Antibody variants against a chemotaxis signal transduction protein

The target was a chemotaxis signal transduction protein from Zetaproteobacteria.

Target sequence: MLDMLHVVIGGEPALIRSSQIREVLRPHELTPVPMGPDHLLGLANIHGQIVCIIDAGRVTMLPSAEQPGTTHTRFLLLRDPAMHVGIQVDNVLGIRRIPEHELTGECLVQQITVDDLPVSVLDCRQLLHGEKAGLPG

Starting antibody Fv, numbered sequentially along each chain: VH: QVQLVQSGAEVKKPGASVKVSCKASGYTFLSSLSHWVRQAPGQGLEWMGRIYPRRGITKYAPRLQDRVTMTRDTSTSTVYMELSSLRSEDTAVYYCARLDLRTLRSFYWGQGTTVTVSS VL: DVVMTQSPLSLPVTLGQPASISCKSSQSIDPNILYSSLNWFQQRPGQSPRRLIYEFSKRASGVPDRFSGSGSGTDFTLKISRVEAEDVGVYYCMQTLKGLSTFGQGTRLEIK

A model of the two together, with the target as the first chain:
Amino acid sequence: MLDMLHVVIGGEPALIRSSQIREVLRPHELTPVPMGPDHLLGLANIHGQIVCIIDAGRVTMLPSAEQPGTTHTRFLLLRDPAMHVGIQVDNVLGIRRIPEHELTGECLVQQITVDDLPVSVLDCRQLLHGEKAGLPG
Amino acid sequence: QVQLVQSGAEVKKPGASVKVSCKASGYTFLSSLSHWVRQAPGQGLEWMGRIYPRRGITKYAPRLQDRVTMTRDTSTSTVYMELSSLRSEDTAVYYCARLDLRTLRSFYWGQGTTVTVSS
Amino acid sequence: DVVMTQSPLSLPVTLGQPASISCKSSQSIDPNILYSSLNWFQQRPGQSPRRLIYEFSKRASGVPDRFSGSGSGTDFTLKISRVEAEDVGVYYCMQTLKGLSTFGQGTRLEIK
Repeated sequence: MLDMLHVVIGGEPALIRSSQIREVLRPHELTPVPMGPDHLLGLANIHGQIVCIIDAGRVTMLPSAEQPGTTHTRFLLLRDPAMHVGIQVDNVLGIRRIPEHELTGECLVQQITVDDLPVSVLDCRQLLHGEKAGLPG
Repeated sequence: QVQLVQSGAEVKKPGASVKVSCKASGYTFLSSLSHWVRQAPGQGLEWMGRIYPRRGITKYAPRLQDRVTMTRDTSTSTVYMELSSLRSEDTAVYYCARLDLRTLRSFYWGQGTTVTVSS
Repeated sequence: DVVMTQSPLSLPVTLGQPASISCKSSQSIDPNILYSSLNWFQQRPGQSPRRLIYEFSKRASGVPDRFSGSGSGTDFTLKISRVEAEDVGVYYCMQTLKGLSTFGQGTRLEIK
């Protein structure tokens, strides 16, 4: 069984391995980056570190939110020894467990089915280090 | 704020079908699960099924699955429940309800639609 | 098919006293499984139901703190620490497992 962070991206449920997340935070003020990639929301100062904050929906091609920017919006700081990157999600609903065999391959996004509902699983390792990450710095 | 407004009361004969509508306002329609629950006179609540409006995916109570159909129209933020081959035992108040998938905290109910099946 | 059994079916209570309603499922309901849940609803006379408790023990928005839910596995309890006149009505538990939901029979709470 894997511990998964149950989140909302683009108004839909999604799961992220909890081991890939360092910290869950309320939103910080973002400094825009003109000329930055479309998925880069901006830079935040978090505990004295400059962190790139990206839109999970745009990077993963998950559905766009019906109404972006809710009172439940959170930043998820990704766990990486060298990179200071976070993702913005619409909400964090808690931790859930799934059987390890439900996850196959090393795709950025894998879709599984729970109770006849589609649920996307985002691999933050692939987000940071995959061929298609496209992150600045 | 979310409001669920259902279509009006219906009187049907045995063997007919009924289609009840439930329109959502306050627009979280796609990010929800829409449930249908009925209550016969003097009886408890009976879950009939649910629909995920974004994908149109349904799940029905096994006892009703051969007679119930749930659909949606995303352009009008409306879900529908159709019950066919009506019997007198289907006389009930039919409720729509909506679970907000963005929080899992909010669960709203419509006002109910009375369906009477009599000869 | 999961069967939900409530007890008692009728619950007369003196104002200001506690009340306790039990719900037992025919199958274990694991809180760690995605979309598996146990809810409690209140239906006042002549009204649509409203949710009191979701995800086993969490109070829904606008629900007074005198309502609490507890339990695990197959045994679940709704408690009202001090019954008020506005609490008259029928209370239902509802489980969701594998995408199917089932209500208990209901417990009618009345003031003696």

Nothing was measured by experiment; all structures and effects on binding were computed predictions.

With heavy R55Y, the antibody was predicted to grip the target more tightly than the starting design did. In CDR-H2, both the arginine and its replacement lay against target Pro118, while light Leu34 lost a contact with target Val119. An aromatic ring offers proline a flatter, more rigid partner than a flexible arginine does, which may explain the gain. This mutant became the current lead.

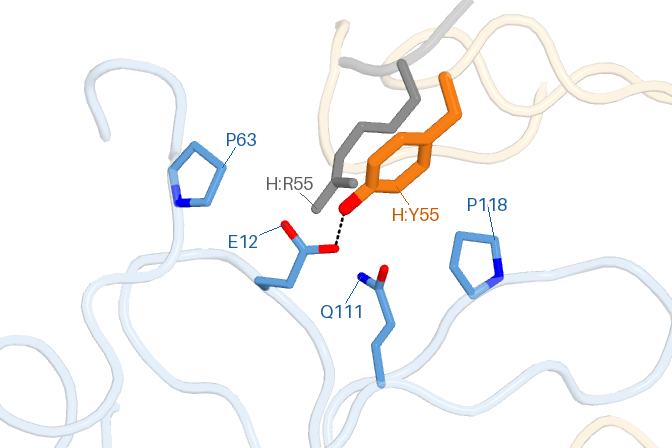
Heavy R55Y, with the old side chain in gray, the new one in orange, and target Glu12, Pro63, Gln111 and Pro118 in blue. Only one of the repeated predictions is pictured each time, with dashes for its possible hydrogen bonds; some don't hold up in repeat predictions, and the text doesn't count them.

The mutant combining light P31A and L34F had predicted binding on par with the current lead, which was kept. In CDR-L1, alanine gave up the proline's glancing contact with target Arg96. Phenylalanine retained the leucine's contacts with target His6, Leu15, Arg96 and Val114, but not Ile98. This largely nonpolar patch apparently accepted a bigger side chain without rewarding it.

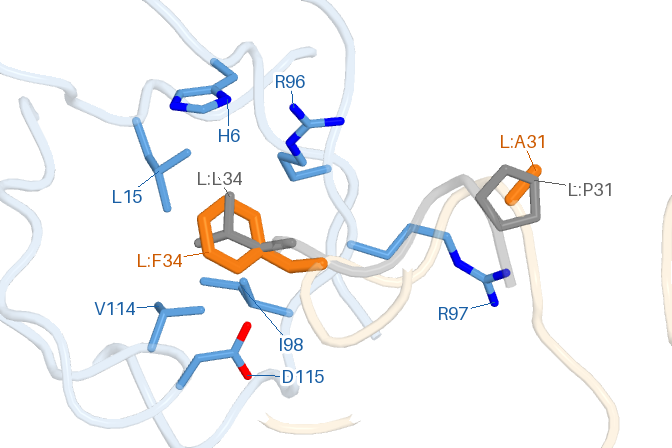
Light P31A and L34F, with target residues including His6, Leu15, Arg96, Ile98 and Val114.

Light L34I seemed neutral for predicted binding and was not retained. Isoleucine met the same target residues as phenylalanine had, again missing Ile98, and neighboring light Tyr35 exchanged target Val114 for Val119. Hydrophobic character seemed to matter more here than exact shape.

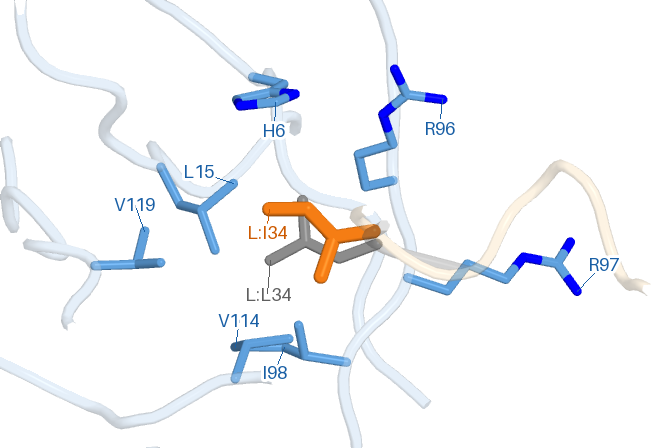
Light L34I, with target residues including His6, Leu15, Ile98, Val114 and Val119.

Heavy Y55N was predicted to be a setback. Where tyrosine had rested on target Pro118, the small, polar asparagine scarcely reached it, and heavy Ile57 lost its hold on the same proline. The result suggested that this position needed enough bulk to cover Pro118. The current lead kept its tyrosine.

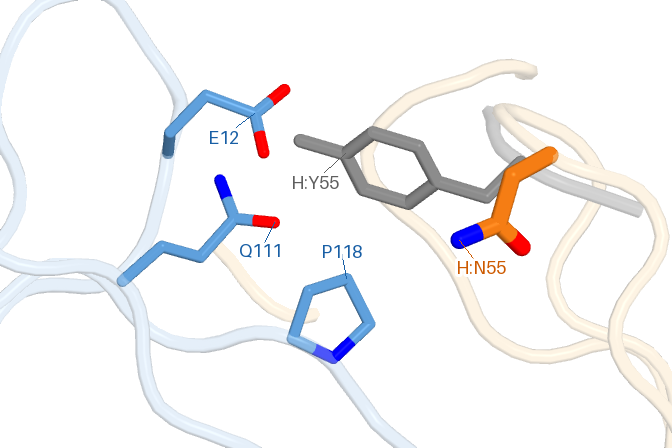
Heavy Y55N, with target Glu12, Gln111 and Pro118.

For light N32G, computed binding was higher, and the mutant became the current lead. The CDR-L1 asparagine had leaned against target Arg97 and formed a main-chain hydrogen bond with its backbone. Glycine kept only the hydrogen bond, so the contacts did not explain the gain. Its greater conformational freedom may have let the loop meet the target strand with less strain.

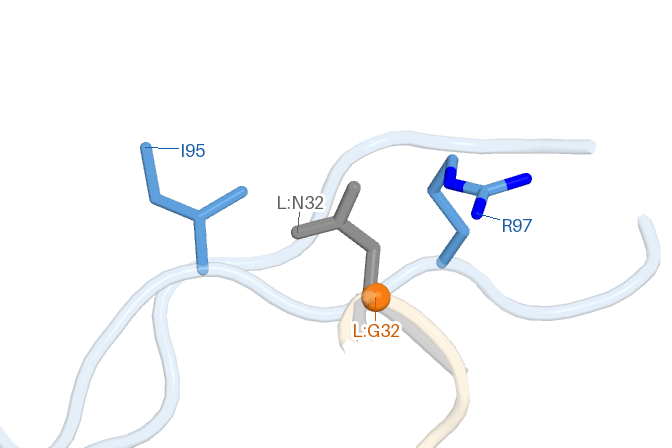
Light N32G, with target Ile95 and Arg97.

Following heavy L30T and L33I, both in CDR-H1, predicted binding was essentially unaltered, and neither was carried forward. Heavy Leu30 had lain against target Glu66 and hydrogen-bonded to it through the backbone, whereas threonine merely brushed target Glu12. At heavy position 33, isoleucine preserved the nonpolar contact with target Leu117. The lost Glu66 contacts appeared dispensable, unless the two mutations offset each other.

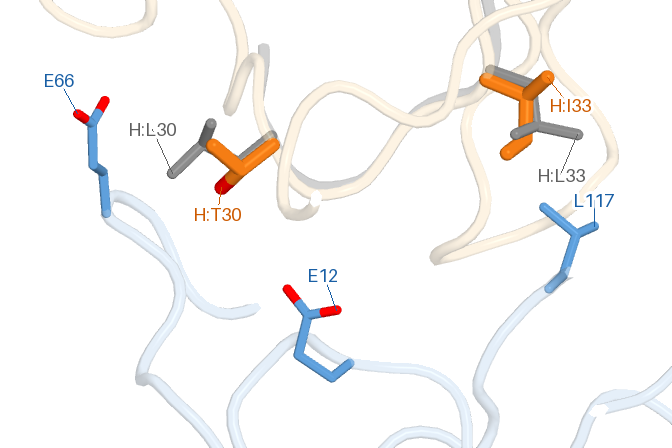
Heavy L30T and L33I, with target Glu12, Glu66 and Leu117.

Once heavy Y27L was made, the antibody was expected to hold the target about as tightly as the current lead did. The CDR-H1 tyrosine had only grazed target Glu66, and leucine made no lasting contact. The backbone hydrogen bond from heavy Phe29 to that glutamate also disappeared, suggesting a forgiving edge of the interface. The mutation was set aside.

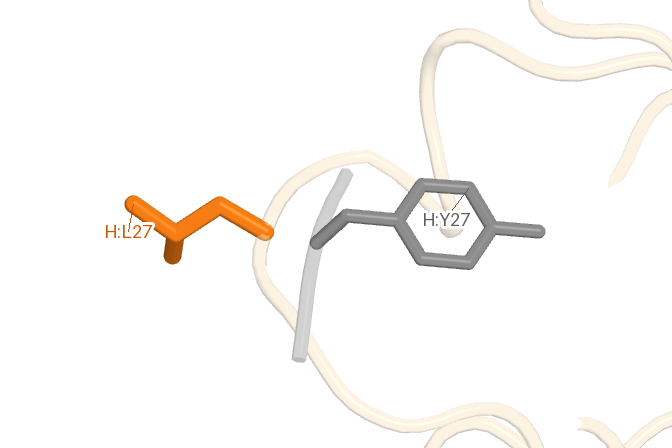
Heavy Y27L, with the old binder laid onto the new pose and no target residue close enough to be drawn.

The light D30Y mutant was computed to bind comparably to the current lead and was not adopted. The CDR-L1 aspartate had formed a salt bridge with target Arg97, while tyrosine found no stable partner. In addition, light Lys58 came near the like-charged target Arg96, and light Leu34 left target His6. The salt bridge may have contributed little, as is common when water competes for both charges.

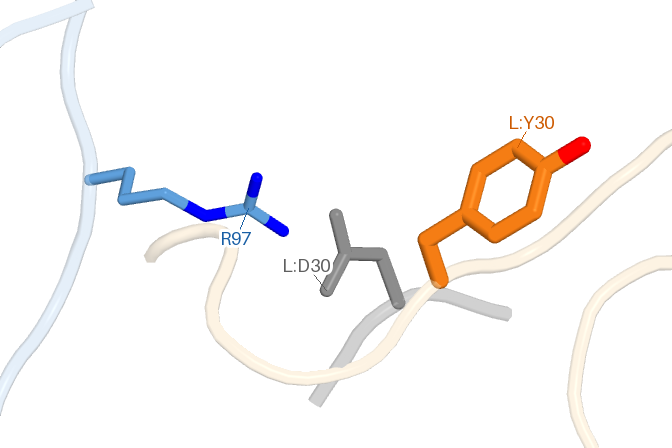
Light D30Y, with target Arg97.

Heavy R50Y appeared to make little difference to modelled binding, so arginine stayed. Tyrosine at this CDR-H2 position lost the hydrogen bond to the backbone of target Asp115 but still pressed against target Leu117, and light Lys98 gained a contact with that aspartate. Covering the leucine plausibly mattered more than the charge or the hydrogen bond, although the new contact could have compensated.

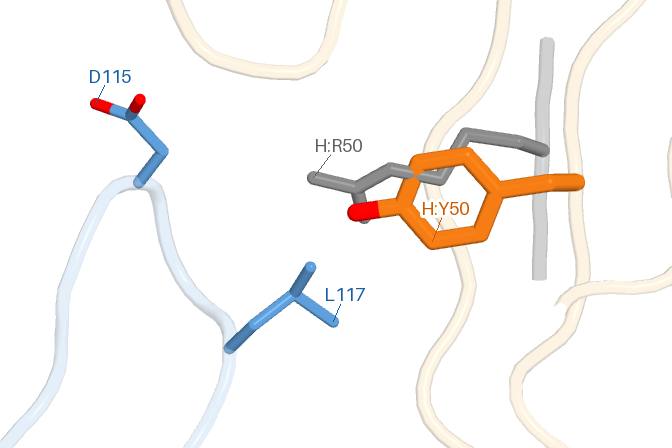
Heavy R50Y, with target Asp115 and Leu117.

Heavy F29N was predicted to be an even trade. The phenylalanine's backbone had hydrogen-bonded to target Glu66, whereas asparagine made no persistent contact. Heavy Leu30 also ceased to lie against that glutamate, and target Glu12 lost its hydrogen bond with heavy Tyr52 and its packing with heavy Arg54. These losses did not account for the unchanged outcome. The current lead stood.

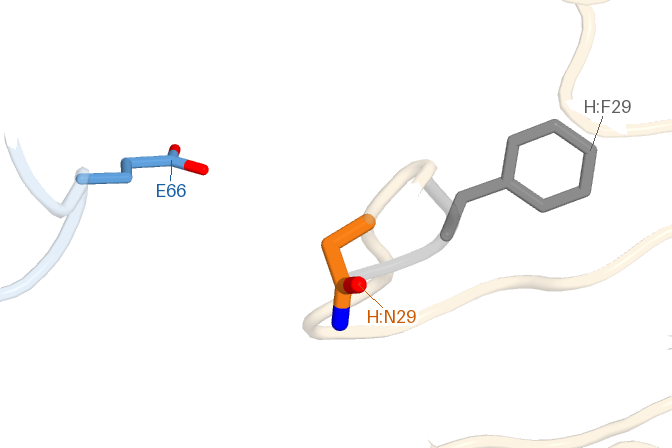
Heavy F29N, with target Glu66.

For heavy L30H, predicted binding held steady, and leucine was retained. Histidine still lay against target Glu66, but the backbone hydrogen bonds from heavy positions 29 and 30 to that residue were gone. These bonds to a target loop again seemed to be worth little.

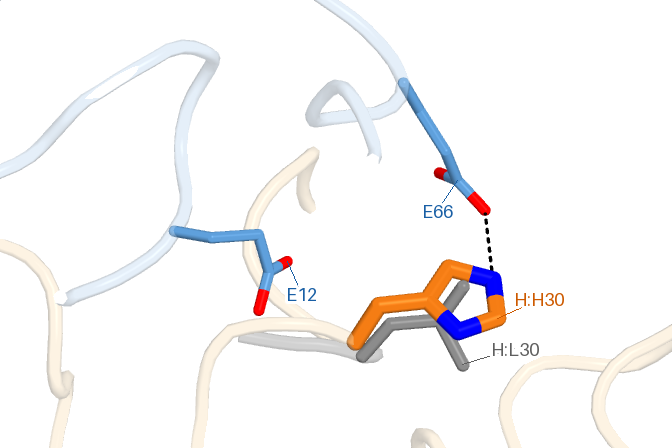
Heavy L30H, with target Glu12 and Glu66.

Following heavy Y55N together with light G99P, predicted binding was greatly reduced. As before, asparagine hardly reached target Pro118, and heavy Ile57 lost contact with it. In CDR-L3, proline abolished the glycine's backbone hydrogen bond to target Asp115, as might be expected of a rigid residue with no amide hydrogen. Heavy Phe29 and Leu30 also lost contacts with target Glu66, while light Leu34 gained target Leu15. Y55N alone had cost less in an earlier lead, so the proline probably added to the damage, but it was never tested separately. Both mutations were discarded.

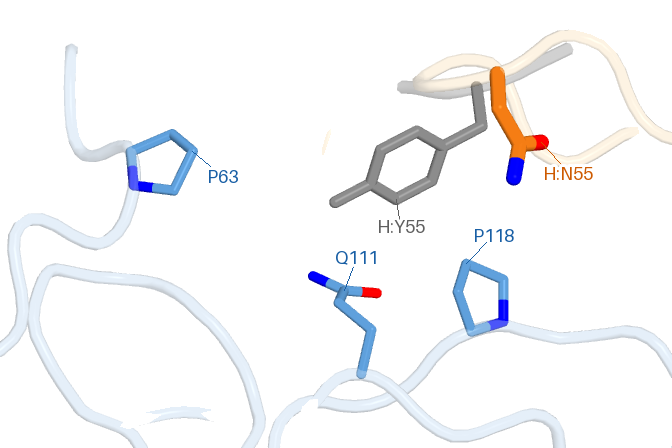
Heavy Y55N, with target Pro63, Gln111 and Pro118.

With light I33Q in place, the modelled grip was about as tight as that of the current lead, which remained unchanged. The CDR-L1 isoleucine had skimmed target Arg96 and Arg97, and glutamine skimmed only Arg96, while light Leu34 picked up target Leu15. A side chain so little engaged could apparently be either polar or nonpolar.

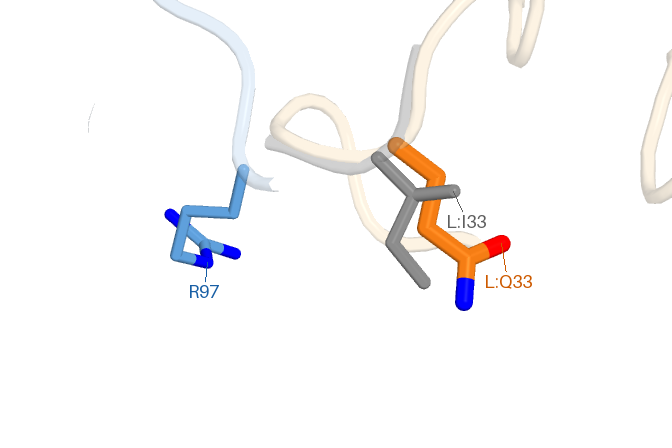
Light I33Q, with target Arg97.

The mutant carrying heavy R50K and light D30S had far weaker predicted binding than the current lead and was rejected. Lysine lost the hydrogen bond to the backbone of target Asp115 and made only faint contact with target Leu117. Heavy Leu33 also came away from that leucine, and heavy Tyr52 from target Pro118. Serine reduced the salt bridge with target Arg97 to a passing touch. Because the hydrogen bond and the salt bridge had each been lost earlier without penalty, loosened packing around target Leu117 and Pro118 was the likelier cause, although neither mutation was isolated.

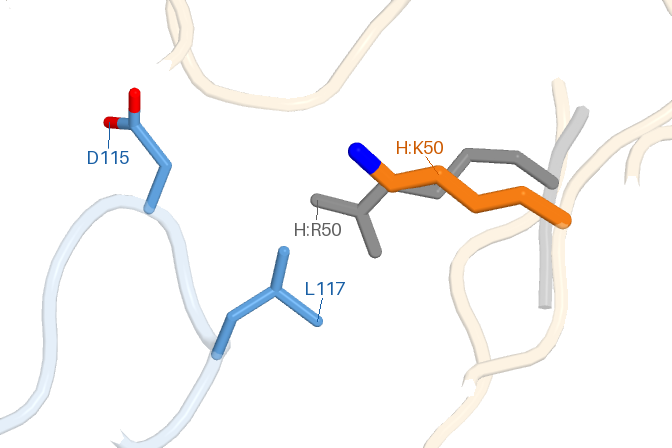
Heavy R50K, with target Asp115 and Leu117.

Heavy T28G with light Y35F appeared to help predicted binding, and both entered the current lead. In CDR-H1, threonine had rested against target Glu66 and Gln67, whereas glycine made a backbone hydrogen bond to Glu66. In CDR-L1, phenylalanine kept the tyrosine's contacts with target Leu117 and Val119 and added Pro13 and Val114. Heavy Ser31 also settled against target Gly11, and light Leu34 against target Leu15. Removing the hydroxyl may have suited the ring to its nonpolar surroundings, but the gain could not be assigned to either mutation alone.

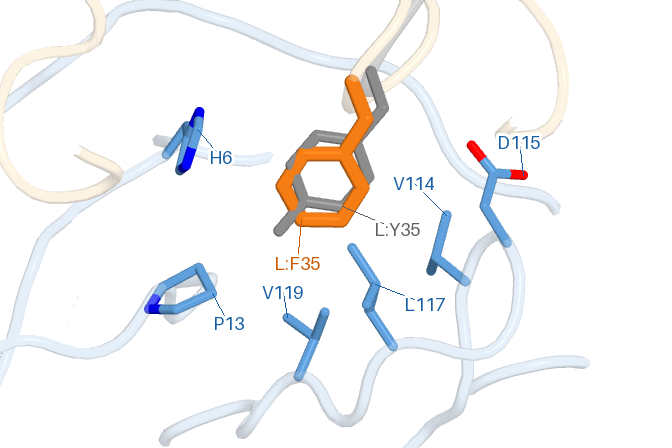
Light Y35F, with target residues including Pro13, Val114, Leu117 and Val119.

Heavy S31M was computed to be a step backward and was not kept. The CDR-H1 serine had fitted against target Gly11 and hydrogen-bonded to its backbone. Methionine only brushed target Gly11 and Glu66, while heavy Arg102 lost contact with target Gly11 and light Phe35 with target Pro13. A long side chain without a hydroxyl was probably ill suited to so close an approach to the target's main chain.

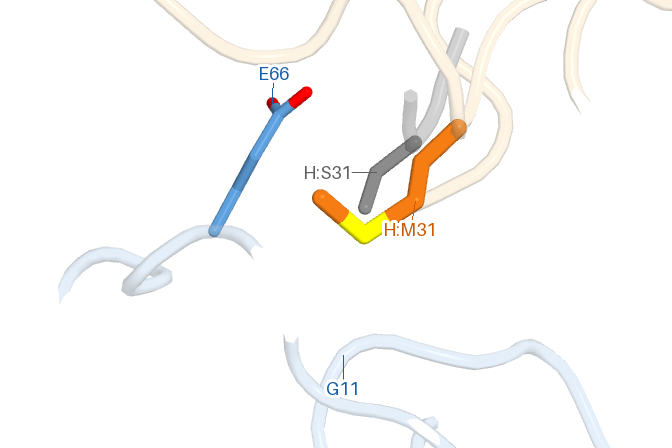
Heavy S31M, with target Gly11 and Glu66.

The best design overall carried heavy T28G and R55Y with light N32G and Y35F. It was predicted to bind far better than the starting design, and its interface was modelled with confidence.

Final sequence: VH: QVQLVQSGAEVKKPGASVKVSCKASGYGFLSSLSHWVRQAPGQGLEWMGRIYPRYGITKYAPRLQDRVTMTRDTSTSTVYMELSSLRSEDTAVYYCARLDLRTLRSFYWGQGTTVTVSS VL: DVVMTQSPLSLPVTLGQPASISCKSSQSIDPGILFSSLNWFQQRPGQSPRRLIYEFSKRASGVPDRFSGSGSGTDFTLKISRVEAEDVGVYYCMQTLKGLSTFGQGTRLEIK

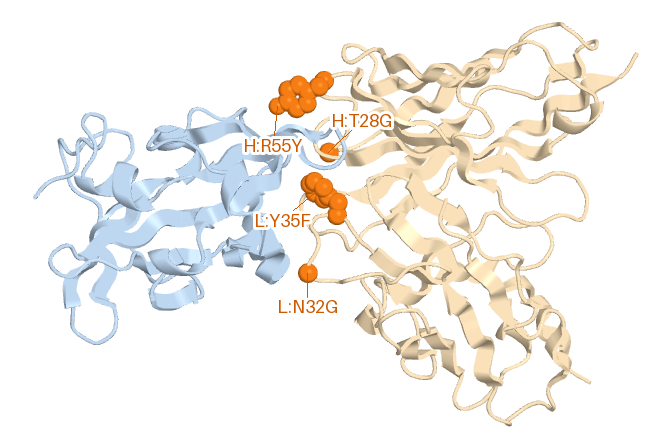
The whole final complex, with the target in pale blue, the binder in pale orange and the side chains that differ from the start as orange spheres.

The predictions chiefly favored close cover of the target's nonpolar surface around Val114, Leu117, Pro118 and Val119. At heavy position 55, over the proline, tyrosine did better than arginine or asparagine, with heavy Tyr52 and Ile57 alongside. Target Leu117 was well served by a large side chain at heavy position 50, arginine or tyrosine, and an aliphatic one at heavy position 33. The light chain completed the cover with a hydrophobic residue at position 34 and an aromatic one at 35, where phenylalanine was favored in company with heavy Gly28.

Where main chains took part in hydrogen bonds, several positions appeared to favor small residues: heavy Ser31 against target Gly11, light Gly32 against target Arg97 and, less certainly, light Gly99 against target Asp115. Heavy positions 27, 29 and 30 and light positions 30, 31 and 33 tolerated substitution. The predictions argued against a short polar residue at heavy position 55 and a bulky one at heavy position 31 and, on the evidence of double mutants only, against lysine at heavy position 50 and proline at light position 99.